Researcher: Which surface does this minibinder cover on its target, a tyrosine-type recombinase/integrase from Waterburya agarophytonicola?

The target sequence is MILWHLYCYIFSNTSVLMTIQNKVTNATSVLVIKSLFSFAVQTGYLTLNVGSFLKTPKAKENLADRILDVSQVQGLIKYGVKNDRDRLMLLLMYGCGLRVSEVVGLTWNDFKKHGDGGKVTVFGKGSKTRVVIIPDWLWVRVKEFEKYHRVNQYVFISRNHNKMNRSVVHTMIKRACKRSGIDERASAHWLRHSHASHSLEAGCNLRLLQQSLGHASVTTTERYLHISPDAGSSQFIECDSFS

The starting binder is SPKEREREFARRFVRYEKRKNGGKLSESLFREIVKVLNILANVDIEDLGVPESKVLRWSDEDVAELRKLI

Modelled complex:
Amino acid sequence: MILWHLYCYIFSNTSVLMTIQNKVTNATSVLVIKSLFSFAVQTGYLTLNVGSFLKTPKAKENLADRILDVSQVQGLIKYGVKNDRDRLMLLLMYGCGLRVSEVVGLTWNDFKKHGDGGKVTVFGKGSKTRVVIIPDWLWVRVKEFEKYHRVNQYVFISRNHNKMNRSVVHTMIKRACKRSGIDERASAHWLRHSHASHSLEAGCNLRLLQQSLGHASVTTTERYLHISPDAGSSQFIECDSFS
Amino acid sequence: SPKEREREFARRFVRYEKRKNGGKLSESLFREIVKVLNILANVDIEDLGVPESKVLRWSDEDVAELRKLI
């Protein structure tokens, strides 16, 4: 069983994936290999789509270049925006991994107390919902913003008291990046990418991250594994084979 | 046998790719499929240390059988 044998070795040894990546320089060949592994999972020949870790030589799709470091995010939030509304939007996009479309749709009723912090119900595409935990330090900011800024059902409103327009939020993010000296190509998606990468580096479980991000497939979330080289699977294998 | 199971998997994959492409599989795409199968076989031998006798090498006969499915 040659493909099964390869699966067992690739699954247990991530360096073999890099070997395949180096042998395949043609974009068409990478697409074929990914299709082959996807088909193998679909038909029950494999249990994990190991081909999801292979990078397509579309070259322009370099996820690592779209990750801000923690100090860049801190600078963006502190110096990139000038009011409490915009700052809280950035904090929710980075701290909770929310999309712009989700942030602008937040209502005060979506927020509930949870322990010393909170939780927020997020309405995603296709009537799918998810619950995201809000850490204590962020919950305090949400409640403080509510105290002084609550006008209607929406958390984030324009000066006309209407729901925020997504294009206005994207423009605000572009201006904030310019003010804080961040790459002008940066966008709301870079905050979400940074949340995913930093959470994995901090030891977040891949399945928990998938659920928090609202990904339909774990393969979408697995893209971030190649960007976090400081954490390996061996670091999370507790020597608790005794328990 | 394990090699025959791999041949059957490859036949199923060629049929799947043909359906995905509107019932036609171009010669260039077929050649890429064969190339990929050989790349994975070489990884088994060169990088994983699988005995060469246990690895399916895609002979001209094996390729000709796959080509009948285009």
């Amino acid at each position: 069983m040659i493909l099964w044998h390869l699966y067992c070795y690739i699954f247990s040894n991530t360096s073999v994936l890099m070997t395949i990546q180096n042998k395949v320089t043609n974009a068409t060949s990478v697409l074929v290999i990914k299709s082959l592994f996807s088909f193998a999972v679909q038909t029950g020949y494999l249990t994990l789509n190991v081909g999801s870790f292979l990078k397509t030589p579309k070259a322009k799709e370099n996820l690592a270049d779209r990750i801000l470091d923690v100090s860049q995010v801190q600078g963006l939030i502190k110096y990139g925006v000038k009011n409490d509304r915009d700052r809280l939007m950035l904090l929710l996009m980075y701290g909770c991994g929310l999309r712009v479309s989700e942030v602008v749709g937040l209502t005060w009723n979506d927020f509930k107390k949870h322990g010393d912090g909170g939780k927020v119900t997020v309405f995603g595409k296709g009537s799918k919902t998810r619950v995201v935990i809000i850490p204590d330090w962020l919950w305090v900011r949400v409640k403080e913003f509510e105290k002084y800024h609550r006008v209607n059902q929406y958390v984030f409103i324009s000066r006309n008291h209407n729901k925020m327009n997504r294009s206005v939020v994207h423009t605000m993010i572009k201006r904030a990046c310019k003010r804080s000296g961040i790459d002008e190509r940066a966008s709301a998606h870079w905050l979400r990418h940074s949340h995913a990468s930093h959470s994995l580096e901090a030891g977040c479980n891949l399945r928990l991250l998938q659920q928090s991000l609202g990904h339909a497939s774990v393969t979408t979330t697995e893209r971030y594994l190649h960007i976090s080289p400081d954490a390996g699977s061996s670091q999370f294998i507790e020597c608790d084979s005794f328990s | 046998s394990p090699k025959e199971r791999e041949r059957e998997f490859a036949r199923r994959f060629v049929r799947y790719e043909k359906r995905k492409n509107g019932g036609k599989l171009s010669e260039s795409l077929f050649r890429e499929i064969v190339k990929v199968l050989n790349i994975l076989a070489n990884v088994d031998i060169e990088d994983l240390g699988v005995p060469e006798s246990k690895v399916l090498r895609w002979s001209d006969e094996d390729v000709a059988e796959l080509r009948k499915l285009i």

Modeller: Its first two helices cover a mostly helical, largely hydrophobic surface near the target's N-terminus. All structures and outcomes here are computed predictions, with no measured affinities behind them.

Researcher: Take R5→E + F9→I + D44→L in the binder. R5 has no stable contact, F9 lies against target L3, L36, F39, A40 and Y45, and D44 grazes target L6. How does this variant fare?

Modeller: It comes out ahead in the prediction, and all three substitutions are kept. L44 meets target I2, H5 and L6, I9 meets M1 and Y45, and E5 brushes M1. Replacing a charge with leucine plausibly suits that greasy patch, though no substitution can be credited alone.

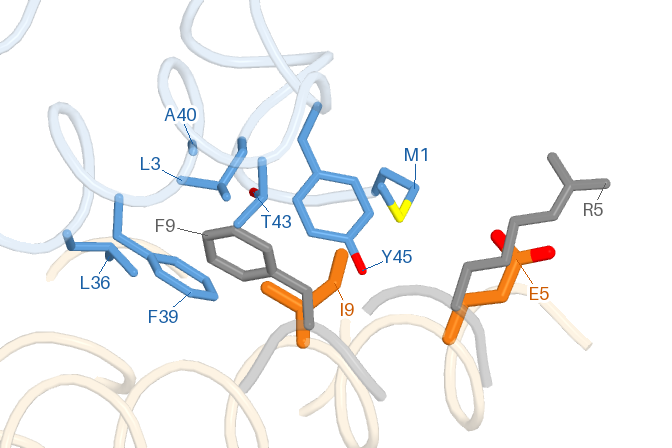
F9→I and R5→E near target M1, L3, F39 and Y45, with old side chains gray, new ones orange and target residues blue. These views use one predicted model apiece and draw its polar contacts as dashes; the text counts only contacts that most of the models share.

Researcher: What about V43→Q + L44→F, in helix 2? V43 touches target T19 and K23, and L44 touches I2, H5 and L6.

Modeller: That ranks worse than the best design so far. The binder shifts, putting F44 against target L6, Y7 and I10, while Q43 only skims V16 and T19. The ring's bulk or glutamine's polarity may be responsible.

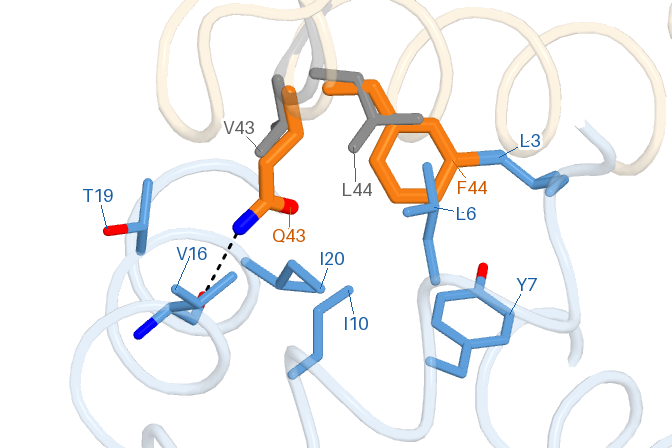
L44→F and V43→Q near target L6, Y7, V16 and T19, with the old binder laid onto the new pose.

Researcher: And K54→R, at a binder loop position with no steady contact?

Modeller: The prediction is essentially unchanged, so K54 stays. In a shifted pose, R54 makes a backbone hydrogen bond to target Y7, but binder E6 loses target M1 and I2. The gains and losses may cancel.

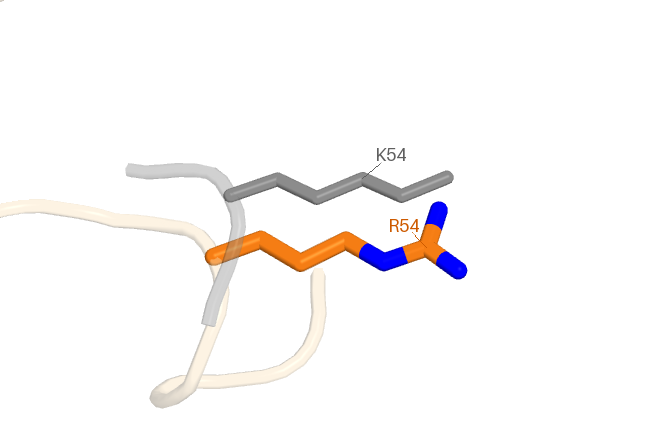
K54→R, with no target residue close enough to be drawn.

Researcher: Consider E5→M + V36→F + L44→Q. E5 brushes target M1, V36 sits against S29, V32 and I33, and L44 against I2, H5 and L6.

Modeller: This variant is far less likely to bind, by the model, and has no reliable placement. Phenylalanine might crowd valine's site, and glutamine gives up a hydrophobic side chain, but the causes cannot be separated.

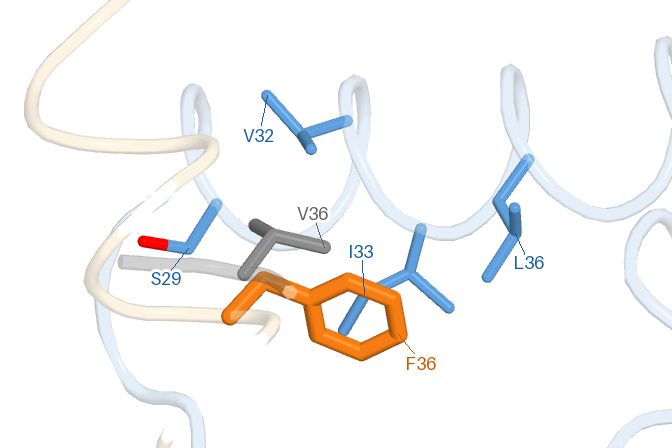
V36→F beside target S29, V32, I33 and L36.

Researcher: How about I39→Y + L40→V? I39 rests on target V24, and L40 on I2 and L6.

Modeller: The predicted effect is negative. The pose moves, with Y39 on target I20 and V24, and V40 on F11. Enlarging one side chain while shortening its neighbour may spoil the fit of helix 2.

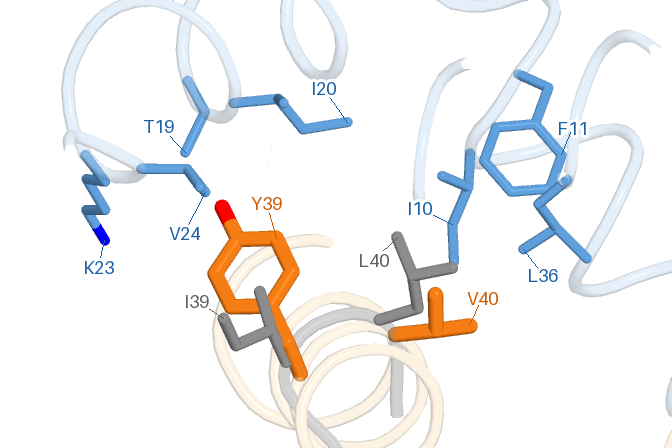
L40→V and I39→Y near target F11, I20 and V24.

Researcher: What happens with E6→K + F13→D, in helix 1? E6 touches target M1 and I2 and hydrogen-bonds to the I2 backbone. F13 lies against V32, S35, L36 and F39.

Modeller: It falls far behind in the prediction, with no dependable pose. Putting aspartate into the hydrophobic site of F13 is probably costly, although the charge reversal at binder position 6 could contribute.

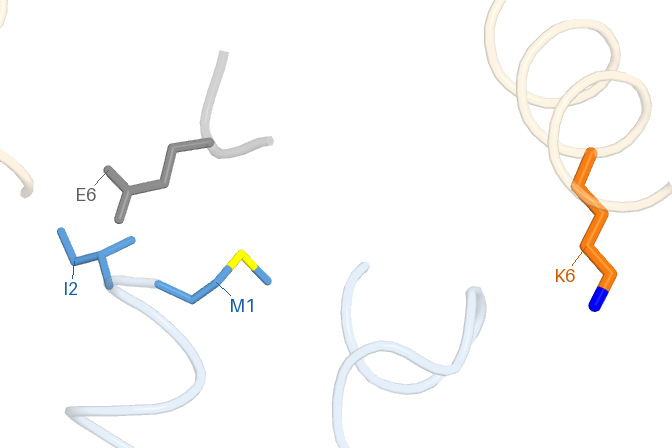
E6→K near target M1 and I2, with the variant laid onto the earlier design's pose.

Researcher: Suppose the substitutions are V36→W + I39→Y, where V36 contacts target S29, V32 and I33, and I39 contacts V24.

Modeller: The pair is predicted to be very damaging. The binder moves, W36 spreads across target I20, V24, V32 and I33, and Y39 meets K23. Both variants with a ring at position 36 fare badly, suggesting limited room, though neither isolates it.

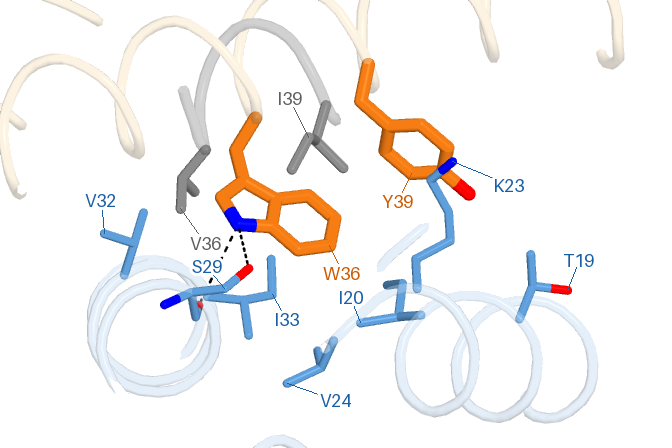
V36→W and I39→Y among target I20, K23, V24, V32 and I33.

Researcher: What of R12→E + E46→K? R12 lies on target F39 and Y45 and hydrogen-bonds to Y45, while E46 has no lasting contact.

Modeller: Both reversals together are predicted to be tolerated, without a gain, so neither is kept. E12 still touches target F39, and K46 remains free. The lost bond to Y45 seems dispensable.

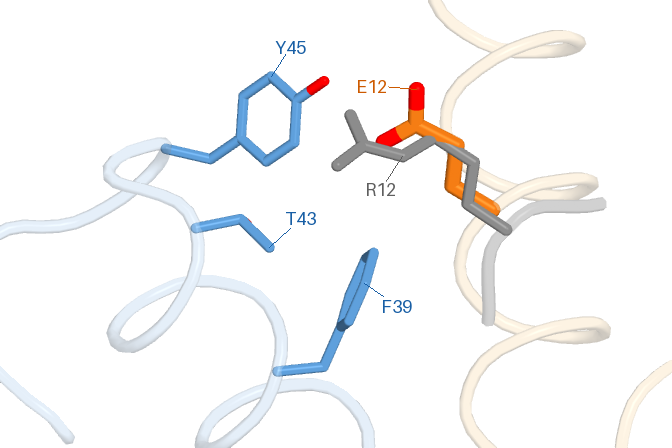
R12→E beside target F39, T43 and Y45.

Researcher: And E32→A? That glutamate touches target T28, S29 and V32, and hydrogen-bonds to both the side chain and backbone of S29.

Modeller: It ranks about level, and E32 is retained. A32 only grazes target T28 and V32, and the pose shifts. Perhaps the hydrogen bonds add little over bonds to water, or new contacts, such as binder L40 with target F11, compensate.

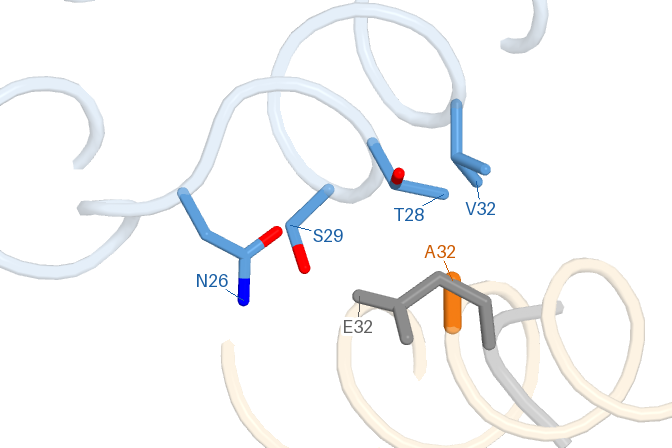
E32→A near target T28, S29 and V32.

Researcher: Where does E6→Q + E32→D land? E6 holds target M1 and I2, including the I2 backbone, and E32 holds T28, S29 and V32.

Modeller: Behind, in the prediction. After a shift, Q6 touches target L3 and D32 hydrogen-bonds to T28, while binder L40 loses target I2 and L6. Since alanine is tolerated at position 32, suspicion falls on Q6, or on aspartate's poor fit in helices.

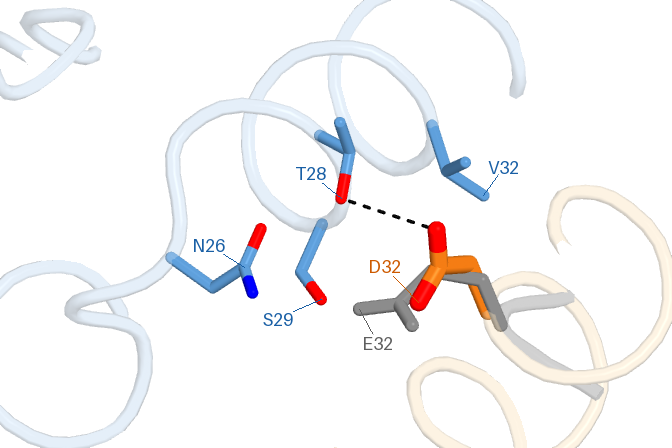
E32→D near target N26, T28, S29 and V32.

Researcher: Take F13→Q + V43→I + D47→Y. F13 contacts target V32, S35, L36 and F39, V43 contacts T19 and K23, and D47 touches T19 and forms a salt bridge with K23.

Modeller: It ranks much worse, and the model cannot place it with confidence. Again a polar replacement for F13 accompanies a large drop, suggesting the ring matters, but removing the salt bridge could also hurt.

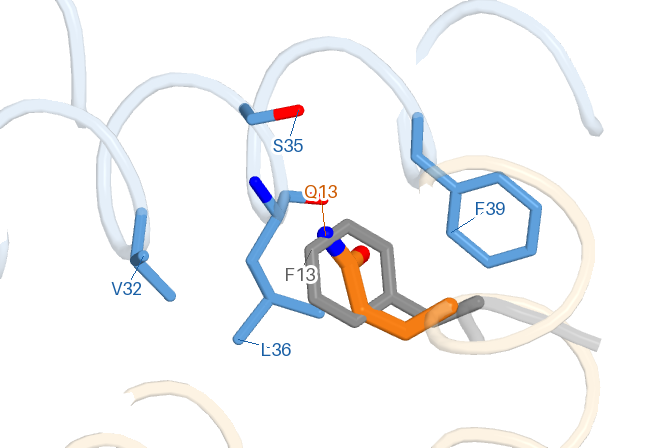
F13→Q near target V32, S35, L36 and F39, with the variant laid onto the earlier design's pose.

Researcher: How does Y16→L + I39→Y compare? Y16 rests on target F39, and I39 on V24.

Modeller: It is less likely to bind, by the model. Both positions keep their partners, but binder R12 loses target Y45, and binder K20 loses its hydrogen bond to target S35. Every variant containing Y39 ranks worse, so tyrosine may fit poorly there, though it never appears alone.

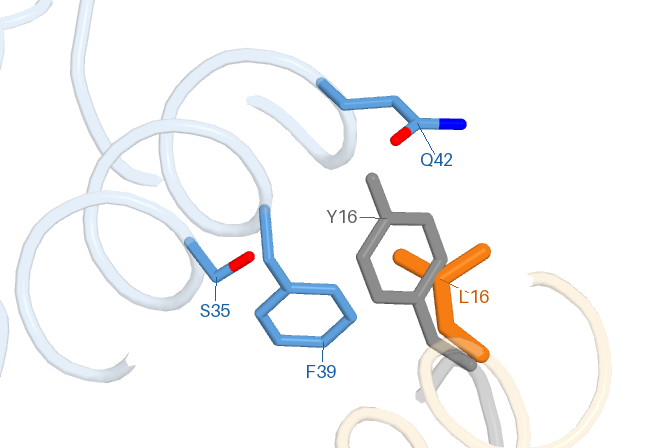
Y16→L beside target S35, F39 and Q42.

Researcher: What about E6→I, replacing the glutamate that touches target M1 and I2 and bonds to the I2 backbone?

Modeller: This is predicted to be advantageous and becomes the best design so far. The binder resettles with I6 against target L3, W4 and Y7, while binder E5 takes over the bond to the I2 backbone. Isoleucine probably offers those hydrophobic side chains a better partner without sacrificing that bond.

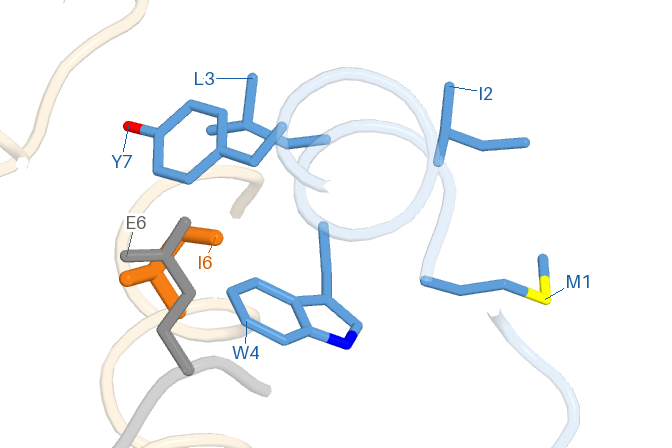
E6→I among target M1, I2, L3, W4 and Y7.

Researcher: And V43→I + L48→V? In this pose V43 touches target I20, and L48 touches V16.

Modeller: The predicted effect is positive, and both are carried forward. I43 stays on target I20, and V48 reaches I10 as well as V16, although binder I39 loses target V24. The redistributed hydrophobic bulk may fit more closely. It also suggests that I43 was not the main problem alongside Q13 and Y47.

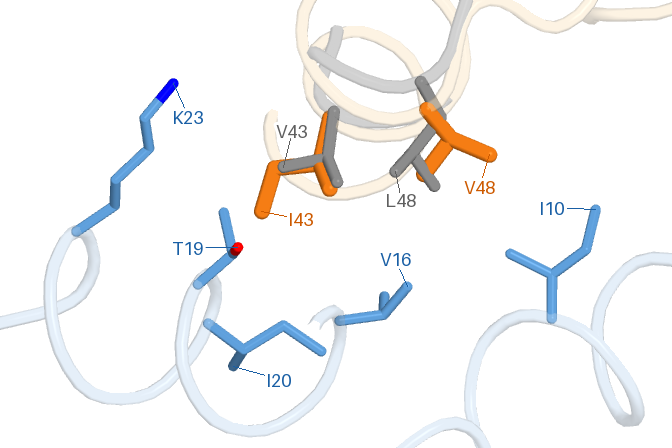
V43→I and L48→V near target I10, V16 and I20.

Researcher: What does I6→Q do, with I6 lying against target L3, W4 and Y7?

Modeller: It comes out behind in the prediction, so I6 stays. Q6 keeps only target Y7, and binder V48 loses target V16. As a lone substitution, it supports a preference for a hydrophobic side chain here.

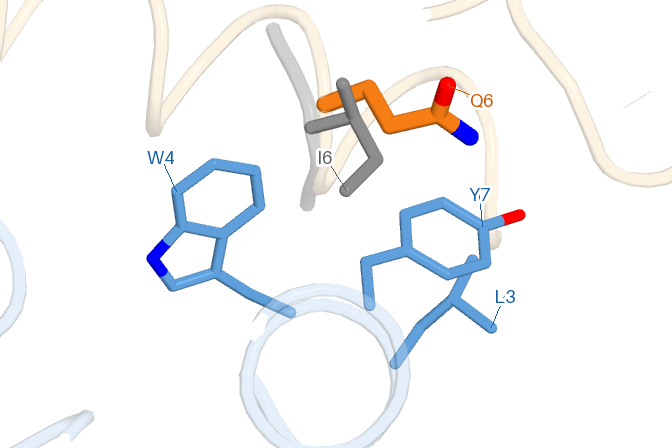
I6→Q beside target L3, W4 and Y7.

Researcher: Consider E17→T + L44→Y + V55→F. E17 hydrogen-bonds to target S35, L44 now sits on Y7, I10 and F11, and loop residue V55 grazes Y7.

Modeller: The predicted effect is strongly negative. T17 loses target S35, Y44 keeps leucine's partners, and F55 leans on Y7. Binder I6 also loses target Y7, so the added rings may crowd that patch, but the missing hydrogen bond could matter too.

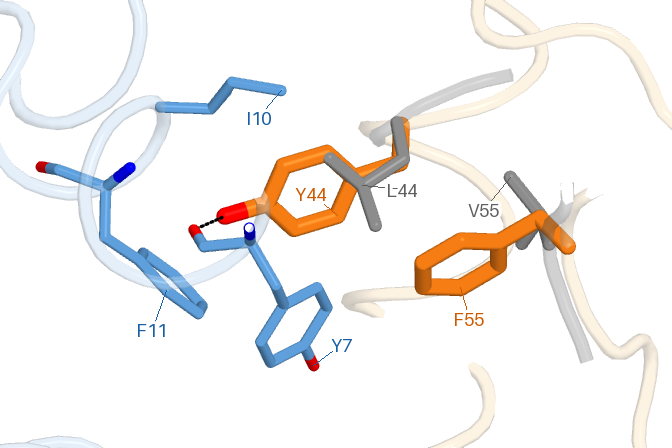
L44→Y and V55→F near target Y7, I10 and F11.

Researcher: And K54→R in this background, where K54 makes a backbone hydrogen bond to target Y7?

Modeller: The ranking stays about the same, and lysine remains. R54 makes the same bond, which presumably depends little on the side chain.

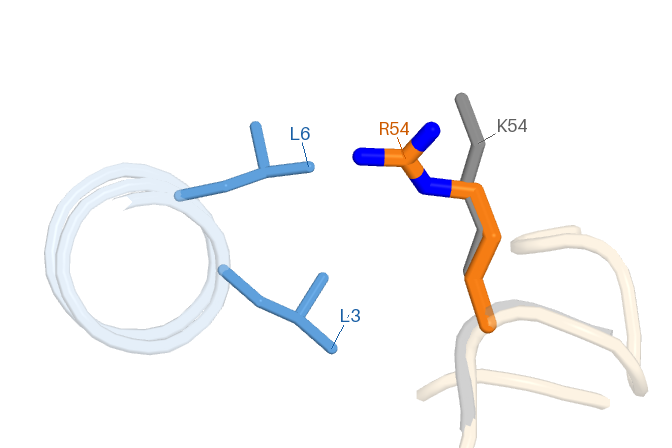
K54→R with target L3 and L6.

Researcher: Which design is best overall?

Modeller: The one carrying R5→E + E6→I + F9→I + V43→I + D44→L + L48→V. It ranks far better than the start, and its predicted interface is confident.

Its sequence is SPKEEIREIARRFVRYEKRKNGGKLSESLFREIVKVLNILANILIEDVGVPESKVLRWSDEDVAELRKLI

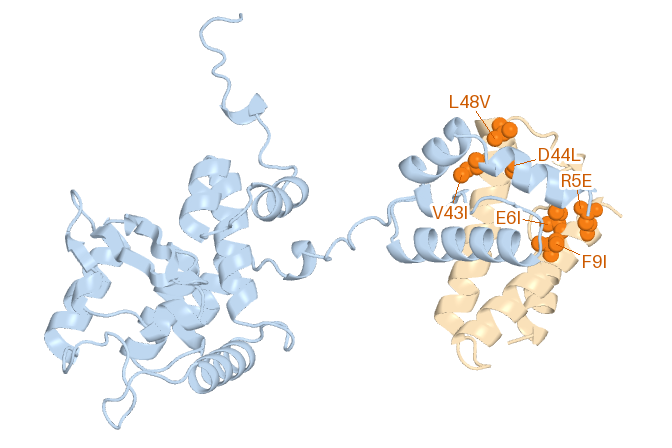
The final complex, with the target pale blue, the binder pale orange and side chains that differ from the start as orange spheres.

Researcher: What does this target want from a binder?

Modeller: The predictions favor hydrophobic side chains of fitting size. On helix 1, the clearest case is isoleucine at position 6, against target L3, W4 and Y7. They also favor keeping F13 against target V32, L36 and F39. On helix 2, they favor aliphatic residues: V36 on target V32 and I33, L40 and I43 on I20, L44 on Y7, I10 and F11, and V48 on I10 and V16.

Among polar contacts, binder E5 bonds to the target's N-terminal backbone, binder E17 and K20 to target S35, and binder D47 to target K23, though none is tested alone. Binder positions 12, 32, 46 and 54 tolerate some change.

The predictions argue against polar residues at binder positions 6 and 13, glutamine at 43 or 44, and aromatic rings at 36, 39 or 44. Except at position 6, those warnings rest on combined substitutions.